Q: The target is a DUF6457 domain-containing protein from Corynebacterium.

Target sequence: MSDSRKDSPEAMRSAHAWLTQVAEELGLPEDVVRASVKDVLDLTSAVAHNRSRPAAPVTAFLIGLAAGQAAENTSSDNLSAASKPLIERITALAEE

Starting minibinder: SSKYLWILYAVIEFVLAFMALNGIEEGGEGDDDVPDEDVEAFRATYQAAVRLAKKNGPTDAMEKFLELQLKLFKNMPRLYSAVKDALDELRRRQ

This is the structural model for those sequences.
Amino acid sequence: MSDSRKDSPEAMRSAHAWLTQVAEELGLPEDVVRASVKDVLDLTSAVAHNRSRPAAPVTAFLIGLAAGQAAENTSSDNLSAASKPLIERITALAEE
Amino acid sequence: SSKYLWILYAVIEFVLAFMALNGIEEGGEGDDDVPDEDVEAFRATYQAAVRLAKKNGPTDAMEKFLELQLKLFKNMPRLYSAVKDALDELRRRQ
């Protein structure tokens, strides 16, 4: 019964469901939330376990800022596509 | 302008990672088992997001997002307090 609340796939799915509803309410594209789930989980685990636990969500925040600026520069509304290579790059960095 | 969109996206990514890290689910109760340093980072991140939103453009979408986040965290008093403080800051006139 170590149903720990950390690194929980169930919690990530619940958060994803909630934020999908939020995106609908705010008129944001569903792809903003849906396409990031597994990549964000991998990033969070890598940073939390290899670098710093409190830094993991902050790292996701910084990547989101960078991805948003990149998407704005290309006039793209596909923010998750802009963020995916950044997530992968920083996950790899955390695992060095 | 899309400026508030990428700020909001960044907060969405943060919340996904934070909830996954701490095993937080919609409808969950209590945040006693969230480490103090995680709550501290949560609070600081929301304050930074609000500051960016106020600097960069319209804040309407961020305000609606924070109101929805209060509902999510209504049973998690430390996280609720952090979101409420951020919403109050967003609403404060310069």

All structures and effects on binding here are model predictions, not measurements.

What does the binder substitution p.Leu72Ile do in the first trial?

A: It ranks lower than the parent, meaning the best design so far. In helix 3, either side chain rests against target Trp18. Elsewhere, binder Trp6 and Glu13 lose hydrogen bonds to target Glu72 and Ser36, respectively, which may outweigh the contacts gained.

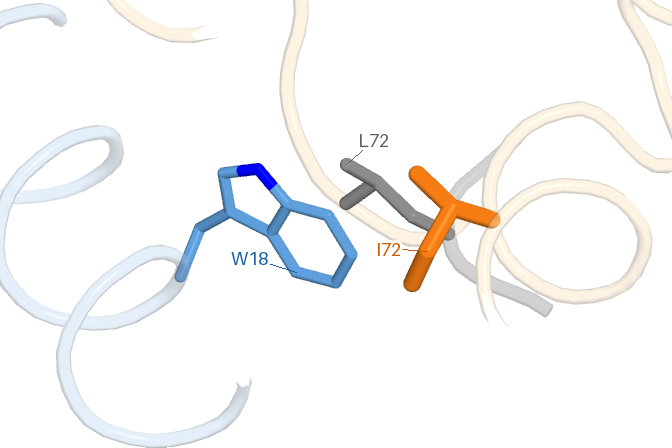
Binder p.Leu72Ile beside target Trp18, with the old side chain gray, the new one orange and target residues blue. These views use one predicted model apiece and draw its polar contacts as dashes; some don't hold up in repeat predictions, and the text doesn't count them.

Q: What about p.Phe14Thr, in helix 1?

A: It is predicted to destabilize the complex greatly. The parent's phenylalanine covers target Pro57, Val58 and Phe61, whereas the threonine variant cannot be placed reliably. A small polar side chain is probably a poor substitute for a ring on this hydrophobic patch.

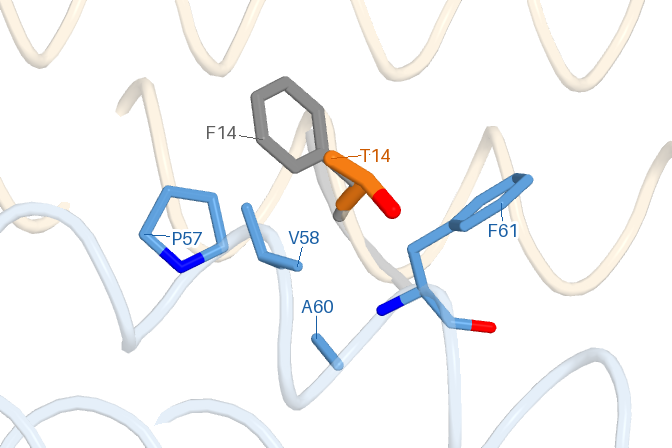
Binder p.Phe14Thr with target Pro57, Val58, Ala60 and Phe61.

Q: And p.Glu25Ile, in the loop after that helix?

A: The rank is essentially unchanged, so the parent stays. Isoleucine keeps glutamate's contacts with target Ala11 and Ser14 and adds target Glu10, suggesting that the binder needs no charge here.

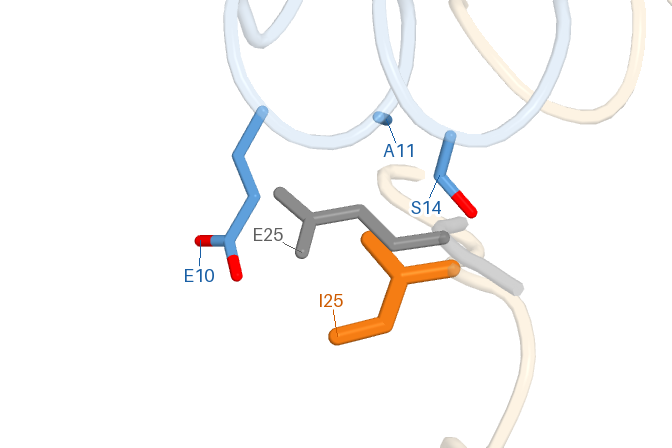
Binder p.Glu25Ile with target Glu10, Ala11 and Ser14.

Q: What happens with p.Ala20Gln, p.Glu25His, p.Asp38Asn and p.Leu68Phe together?

A: The combination ranks lower. Binder residue 20 shifts from target Met12 to Leu41, and binder His25 lets go of target Ala11 and Ser14. In helix 2, neutral Asn38 loses aspartate's salt bridge to target Arg53, while in helix 3, Phe68 keeps target Val22 and Glu25 but loses Trp18. Any of these could contribute, and the trial cannot separate them.

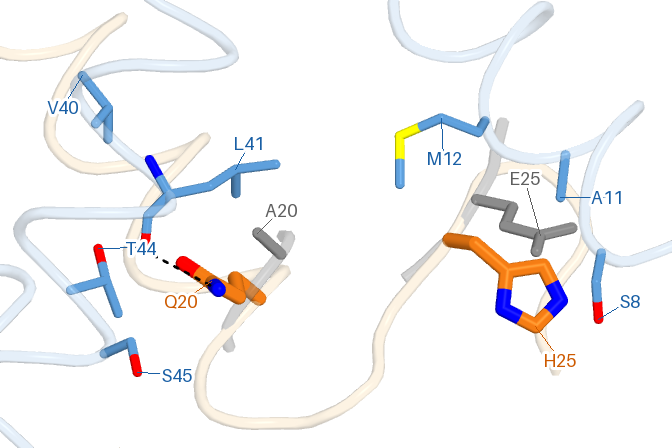
Binder p.Ala20Gln and p.Glu25His with target residues including Ala11, Met12 and Leu41.

Q: How does p.Asn22Asp fare?

A: It ranks far lower. The parent's Asn22, in helix 1, hydrogen-bonds to target Arg53. Aspartate would seem a natural partner for arginine, but this variant has no dependable modelled arrangement, so contacts cannot explain the drop.

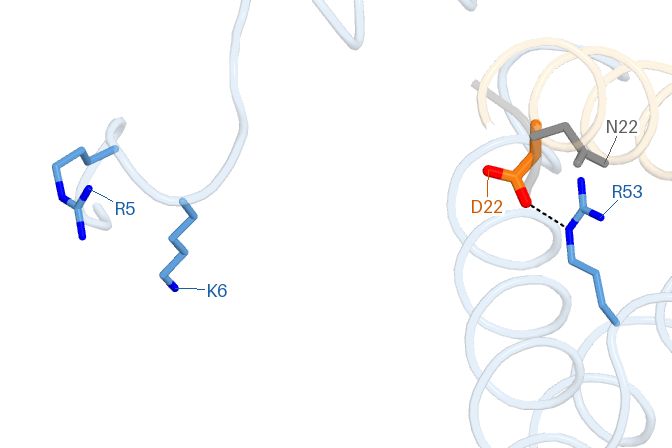
Binder p.Asn22Asp with target Arg5, Lys6 and Arg53.

Q: What does p.Phe14Val do?

A: It is predicted to destabilize the complex severely. Valine still meets target Pro57 and Phe61 but misses Val58, and binder Trp6 and Tyr9 lose contacts too. Together with the threonine result, this suggests that the patch needs a broad side chain, and that being hydrophobic is not enough.

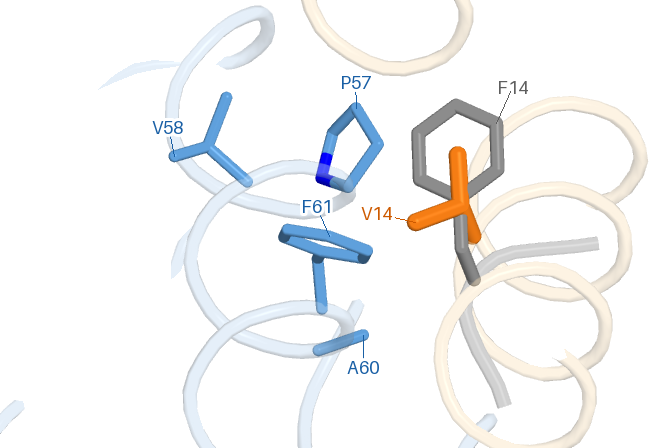
Binder p.Phe14Val with target Pro57, Val58, Ala60 and Phe61.

Q: And p.Phe18Tyr, a helical turn along?

A: That design ranks lower. Both rings lie against target Pro57, but binder Glu13 loses its hydrogen bond to target Ser36. The added hydroxyl may be awkward in nonpolar surroundings, though the local contacts show no clear cause.

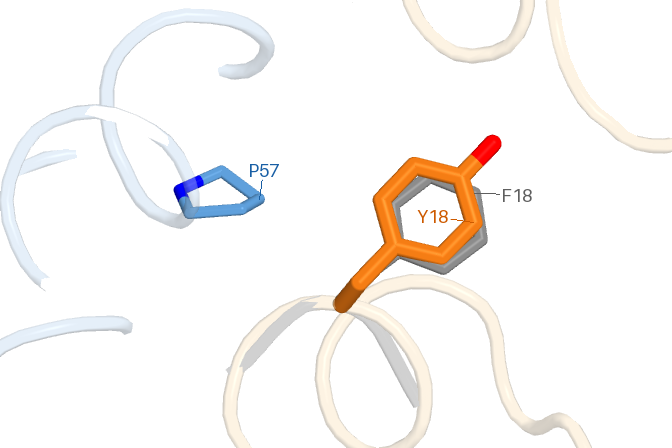
Binder p.Phe18Tyr with target Pro57.

Q: What comes of p.Glu13Tyr?

A: It is predicted to stabilize the complex, and this design becomes the parent. Glutamate at this helix 1 position hydrogen-bonds to target Ser36 and touches Ala60. Tyrosine keeps both interactions, adds a hydrogen bond to target Ser83, and reaches target Val40, Gly64 and Leu79. The ring plausibly fills a largely nonpolar pocket without burying a charge, while its hydroxyl satisfies the serines. The gain comes even though binder Trp6 loses its hydrogen bond to target Glu72.

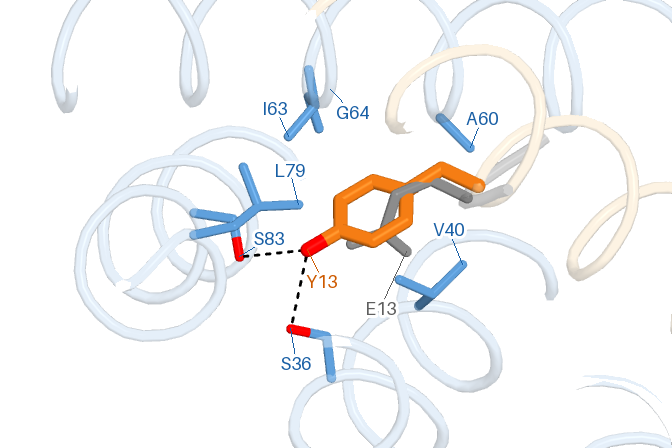
Binder p.Glu13Tyr with target Ser36, Val40, Ala60, Ile63, Gly64, Leu79 and Ser83.

Q: What about p.Ala10Gly on that parent?

A: It ranks higher and is carried forward. Alanine sits against target Phe61, Gly64 and Leu65, which glycine only grazes. Meanwhile, binder Trp6 gains contact with target Leu65, and binder Tyr13 with target Ile63. Glycine usually costs helix stability, but removing the methyl group here may let its neighbours settle more closely.

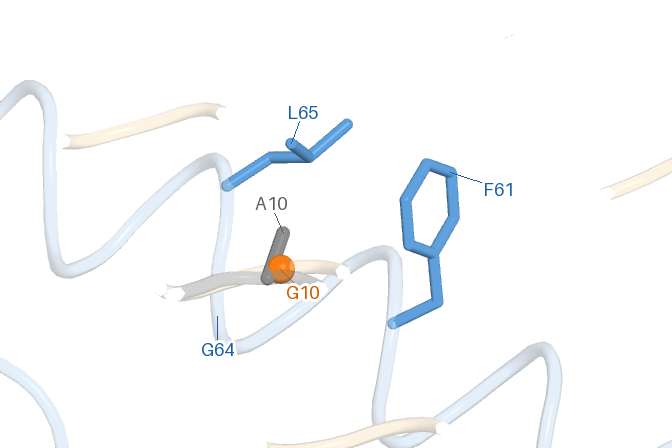
Binder p.Ala10Gly with target Phe61, Gly64 and Leu65.

Q: How does the loop substitution p.Glu26Pro compare?

A: It ranks level with the parent and is not kept. A backbone hydrogen bond to target Ser14 gives way to contact between the proline and target Trp18, possibly an even trade.

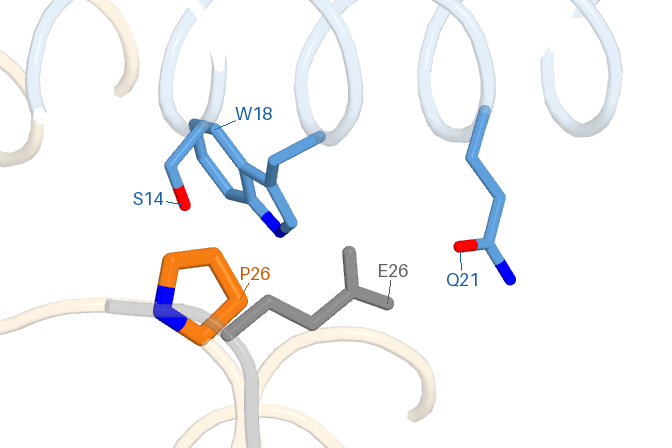
Binder p.Glu26Pro with target Ser14, Trp18 and Gln21.

Q: And p.Ile12Leu, in helix 1?

A: Predicted stability stays about the same, and the parent stands. Isoleucine leans on target Leu19, whereas leucine lightly brushes target Leu19, Val22, Leu28 and Val33. This hydrophobic surface seems to accept either shape.

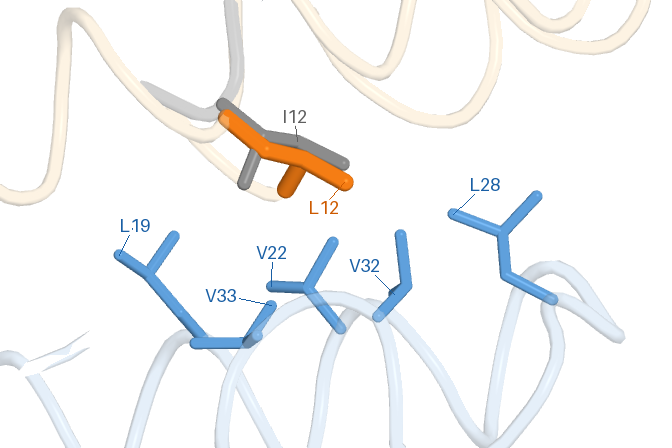
Binder p.Ile12Leu with target Leu19, Val22, Leu28, Val32 and Val33.

Q: What does p.Tyr9Ile do in the same helix?

A: It leaves the rank much as it is and is not adopted. Tyrosine touches target Leu28, Gly68 and Leu79, while isoleucine touches target Val32, Gly64 and Leu79. Nonpolar contact apparently suffices here without an aromatic ring.

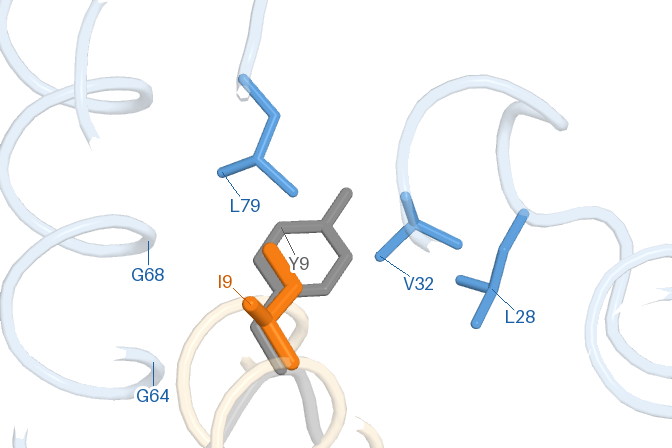
Binder p.Tyr9Ile with target Leu28, Val32, Gly64, Gly68 and Leu79.

Q: What about p.Asp33Gly?

A: The predicted effect is neutral, so the parent remains. This loop aspartate forms a salt bridge with target Arg5, and glycine has no lasting partner. That bridge, near the target's possibly mobile N-terminus, seems to contribute little.

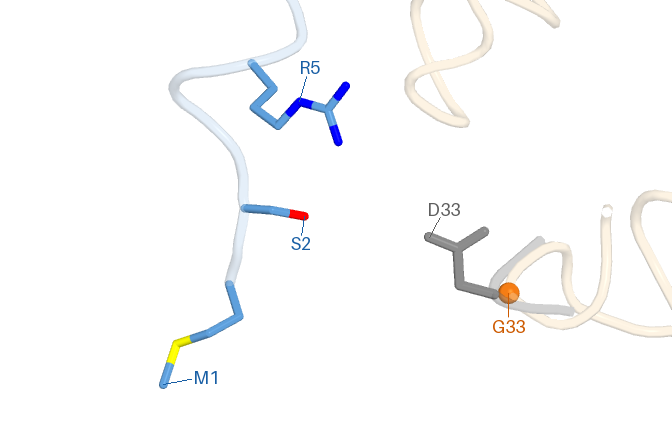
Binder p.Asp33Gly with target Met1, Ser2 and Arg5.

Q: How does p.Lys64Met fare in helix 3?

A: It roughly ties with the parent and is set aside. Methionine loses lysine's hydrogen bond to the backbone of target Glu25 but stays against target Leu26, so the nonpolar stretch of either side chain may be enough.

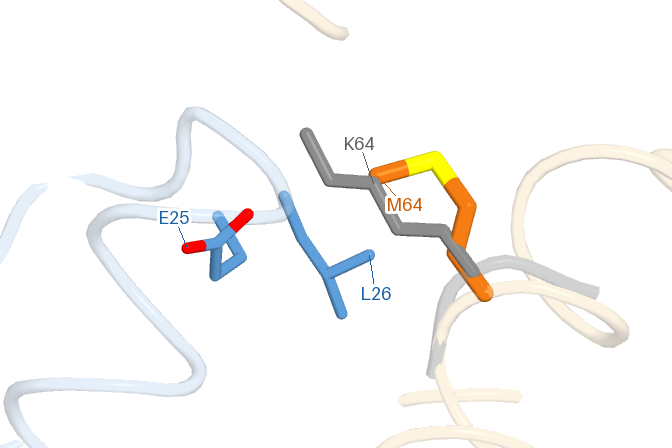
Binder p.Lys64Met with target Glu25 and Leu26.

Q: And p.Leu68Pro?

A: The ranking hardly moves, and leucine stays. Contact shifts from target Glu25 to Trp18, while binder Pro35 and Asp38 gain contact with target Arg53. Proline tends to disrupt helices, and the contacts do not clearly explain why helix 3 tolerates it.

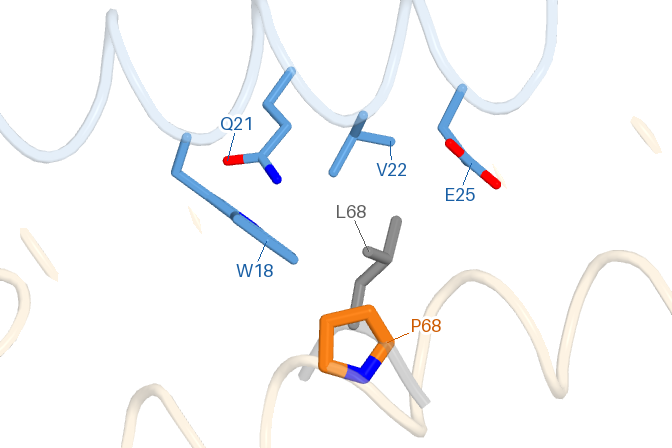
Binder p.Leu68Pro with target Trp18, Gln21, Val22 and Glu25.

Q: What does p.Asn22Asp do on the current parent?

A: This time it ranks about the same, and it is not retained. The hydrogen bond to target Arg53 becomes a salt bridge, with no predicted benefit. The parent now carries Tyr13 and Gly10, which may anchor it well enough to absorb a substitution that ranks far lower in the starting design.

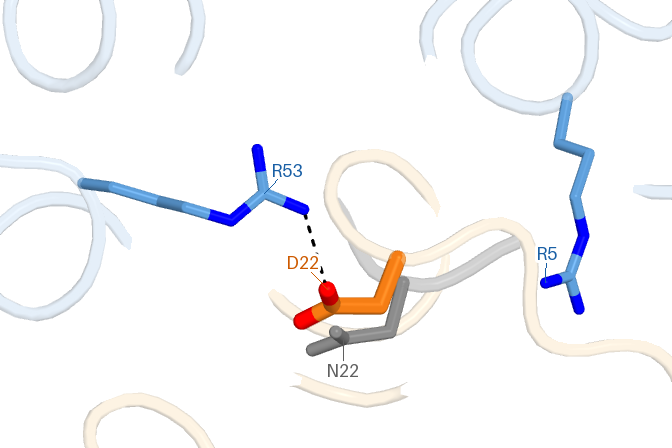
Binder p.Asn22Asp with target Arg5 and Arg53.

Q: What about p.Ala20Phe, in helix 1?

A: No real change in stability is predicted, so alanine remains. It only skims target Lys6 and Leu41, whereas phenylalanine lies against target Asp7, Leu41 and Thr44. There seems to be room for a ring, but covering this partly polar surface may earn little.

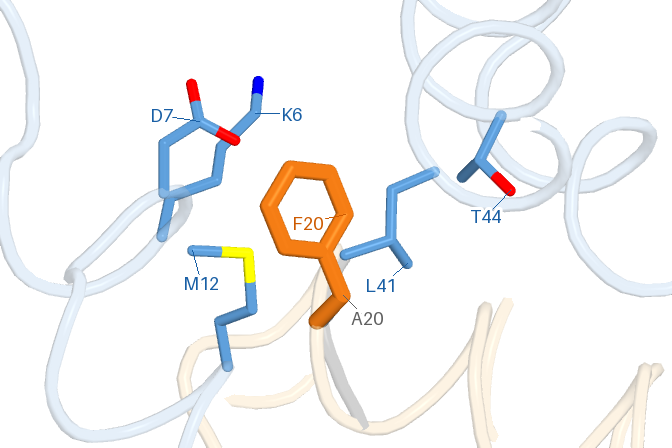
Binder p.Ala20Phe with target Lys6, Asp7, Met12, Leu41 and Thr44.

Q: What happens when p.Leu5Gln, p.Tyr9Ile, p.Ile12Leu and p.Gln69Leu are combined?

A: Together they are predicted to stabilize the complex, and all four enter the parent. Binder Gln5, in a loop, gives up leucine's contact with target Leu28. Binder Ile9 keeps target Leu79 and trades Leu28 and Gly68 for Gly64. Binder Leu12 makes only glancing contacts around target Leu19, and binder Leu69, in helix 3, replaces glutamine against target Trp18. Elsewhere, binder Val15 gains target Leu19, while target Arg53 gains a backbone hydrogen bond with binder Leu21 and contact with binder Pro35.

Leucine may suit the tryptophan ring better than glutamine does, but no single substitution can take the credit. Those at binder positions 9 and 12 are neutral alone, and the other two are not tried separately.

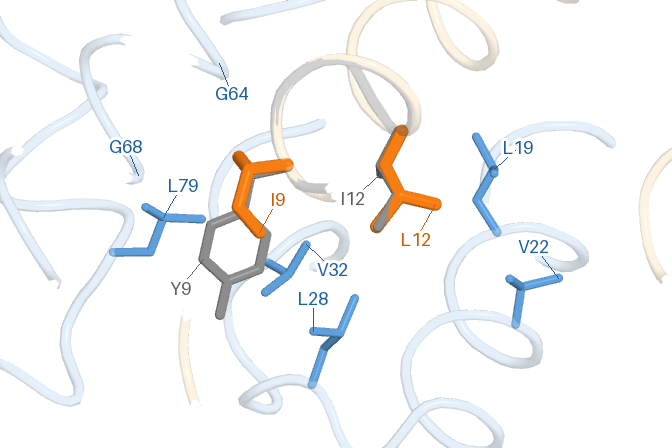
Binder p.Tyr9Ile and p.Ile12Leu with target residues including Leu19, Leu28, Gly64 and Leu79.

Q: And p.Tyr4Phe, in the binder's opening loop?

A: It ranks on a par with the parent, which keeps tyrosine. That residue hydrogen-bonds to the backbone of target Asp77 and touches target Asp77 and Leu79, while phenylalanine holds no persistent contact. Binder Tyr13 picks up target Leu79, which may compensate.

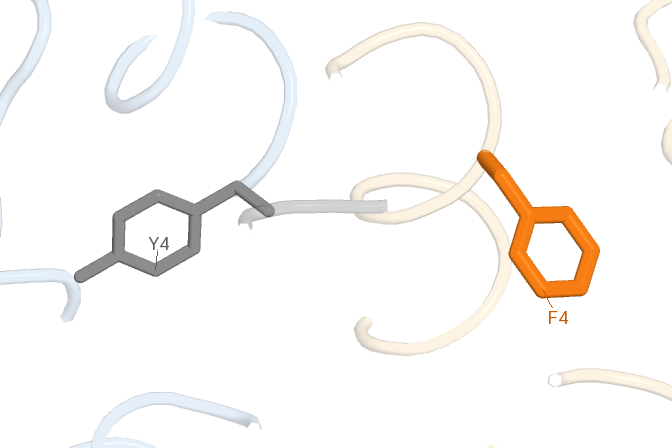
Binder p.Tyr4Phe, with the old binder laid onto the new pose and no target residue close enough to draw.

Q: Which design is best overall?

A: The one carrying p.Leu5Gln, p.Tyr9Ile, p.Ala10Gly, p.Ile12Leu, p.Glu13Tyr and p.Gln69Leu. It ranks far higher than the start, and its interface is predicted with confidence.

Final sequence: SSKYQWILIGVLYFVLAFMALNGIEEGGEGDDDVPDEDVEAFRATYQAAVRLAKKNGPTDAMEKFLELLLKLFKNMPRLYSAVKDALDELRRRQ

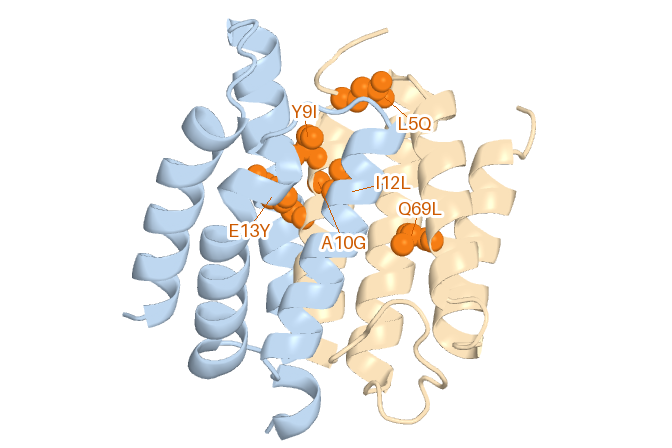
The whole final complex, with the target pale blue, the binder pale orange and side chains that differ from the start as orange spheres.

Q: What does this target want from a binder?

A: The predictions favor a largely hydrophobic face on binder helix 1. Its Phe14 covers target Pro57, Val58 and Phe61, and its Phe18 also meets target Pro57. Binder position 13 does better with tyrosine, which combines nonpolar contact with hydrogen bonds to target Ser36 and Ser83. Alongside that tyrosine, glycine is favored over alanine at position 10.

Around this core, binder Phe65, Leu68, Leu69 and Leu72 offer nonpolar side chains to target Trp18, Val22 and Leu26. Target Arg53 finds polar partners in binder Asn22, Asp38 and the Leu21 backbone.

The predictions argue against small branched residues at binder position 14, tyrosine at 18 and isoleucine at 72. Aspartate at 22 is a risk, being neutral or very costly depending on the parent. Single substitutions in the loops and extra bulk at position 20 change little, so the modelled advantage seems to lie in how well the core fits more than in adding contacts around its edge.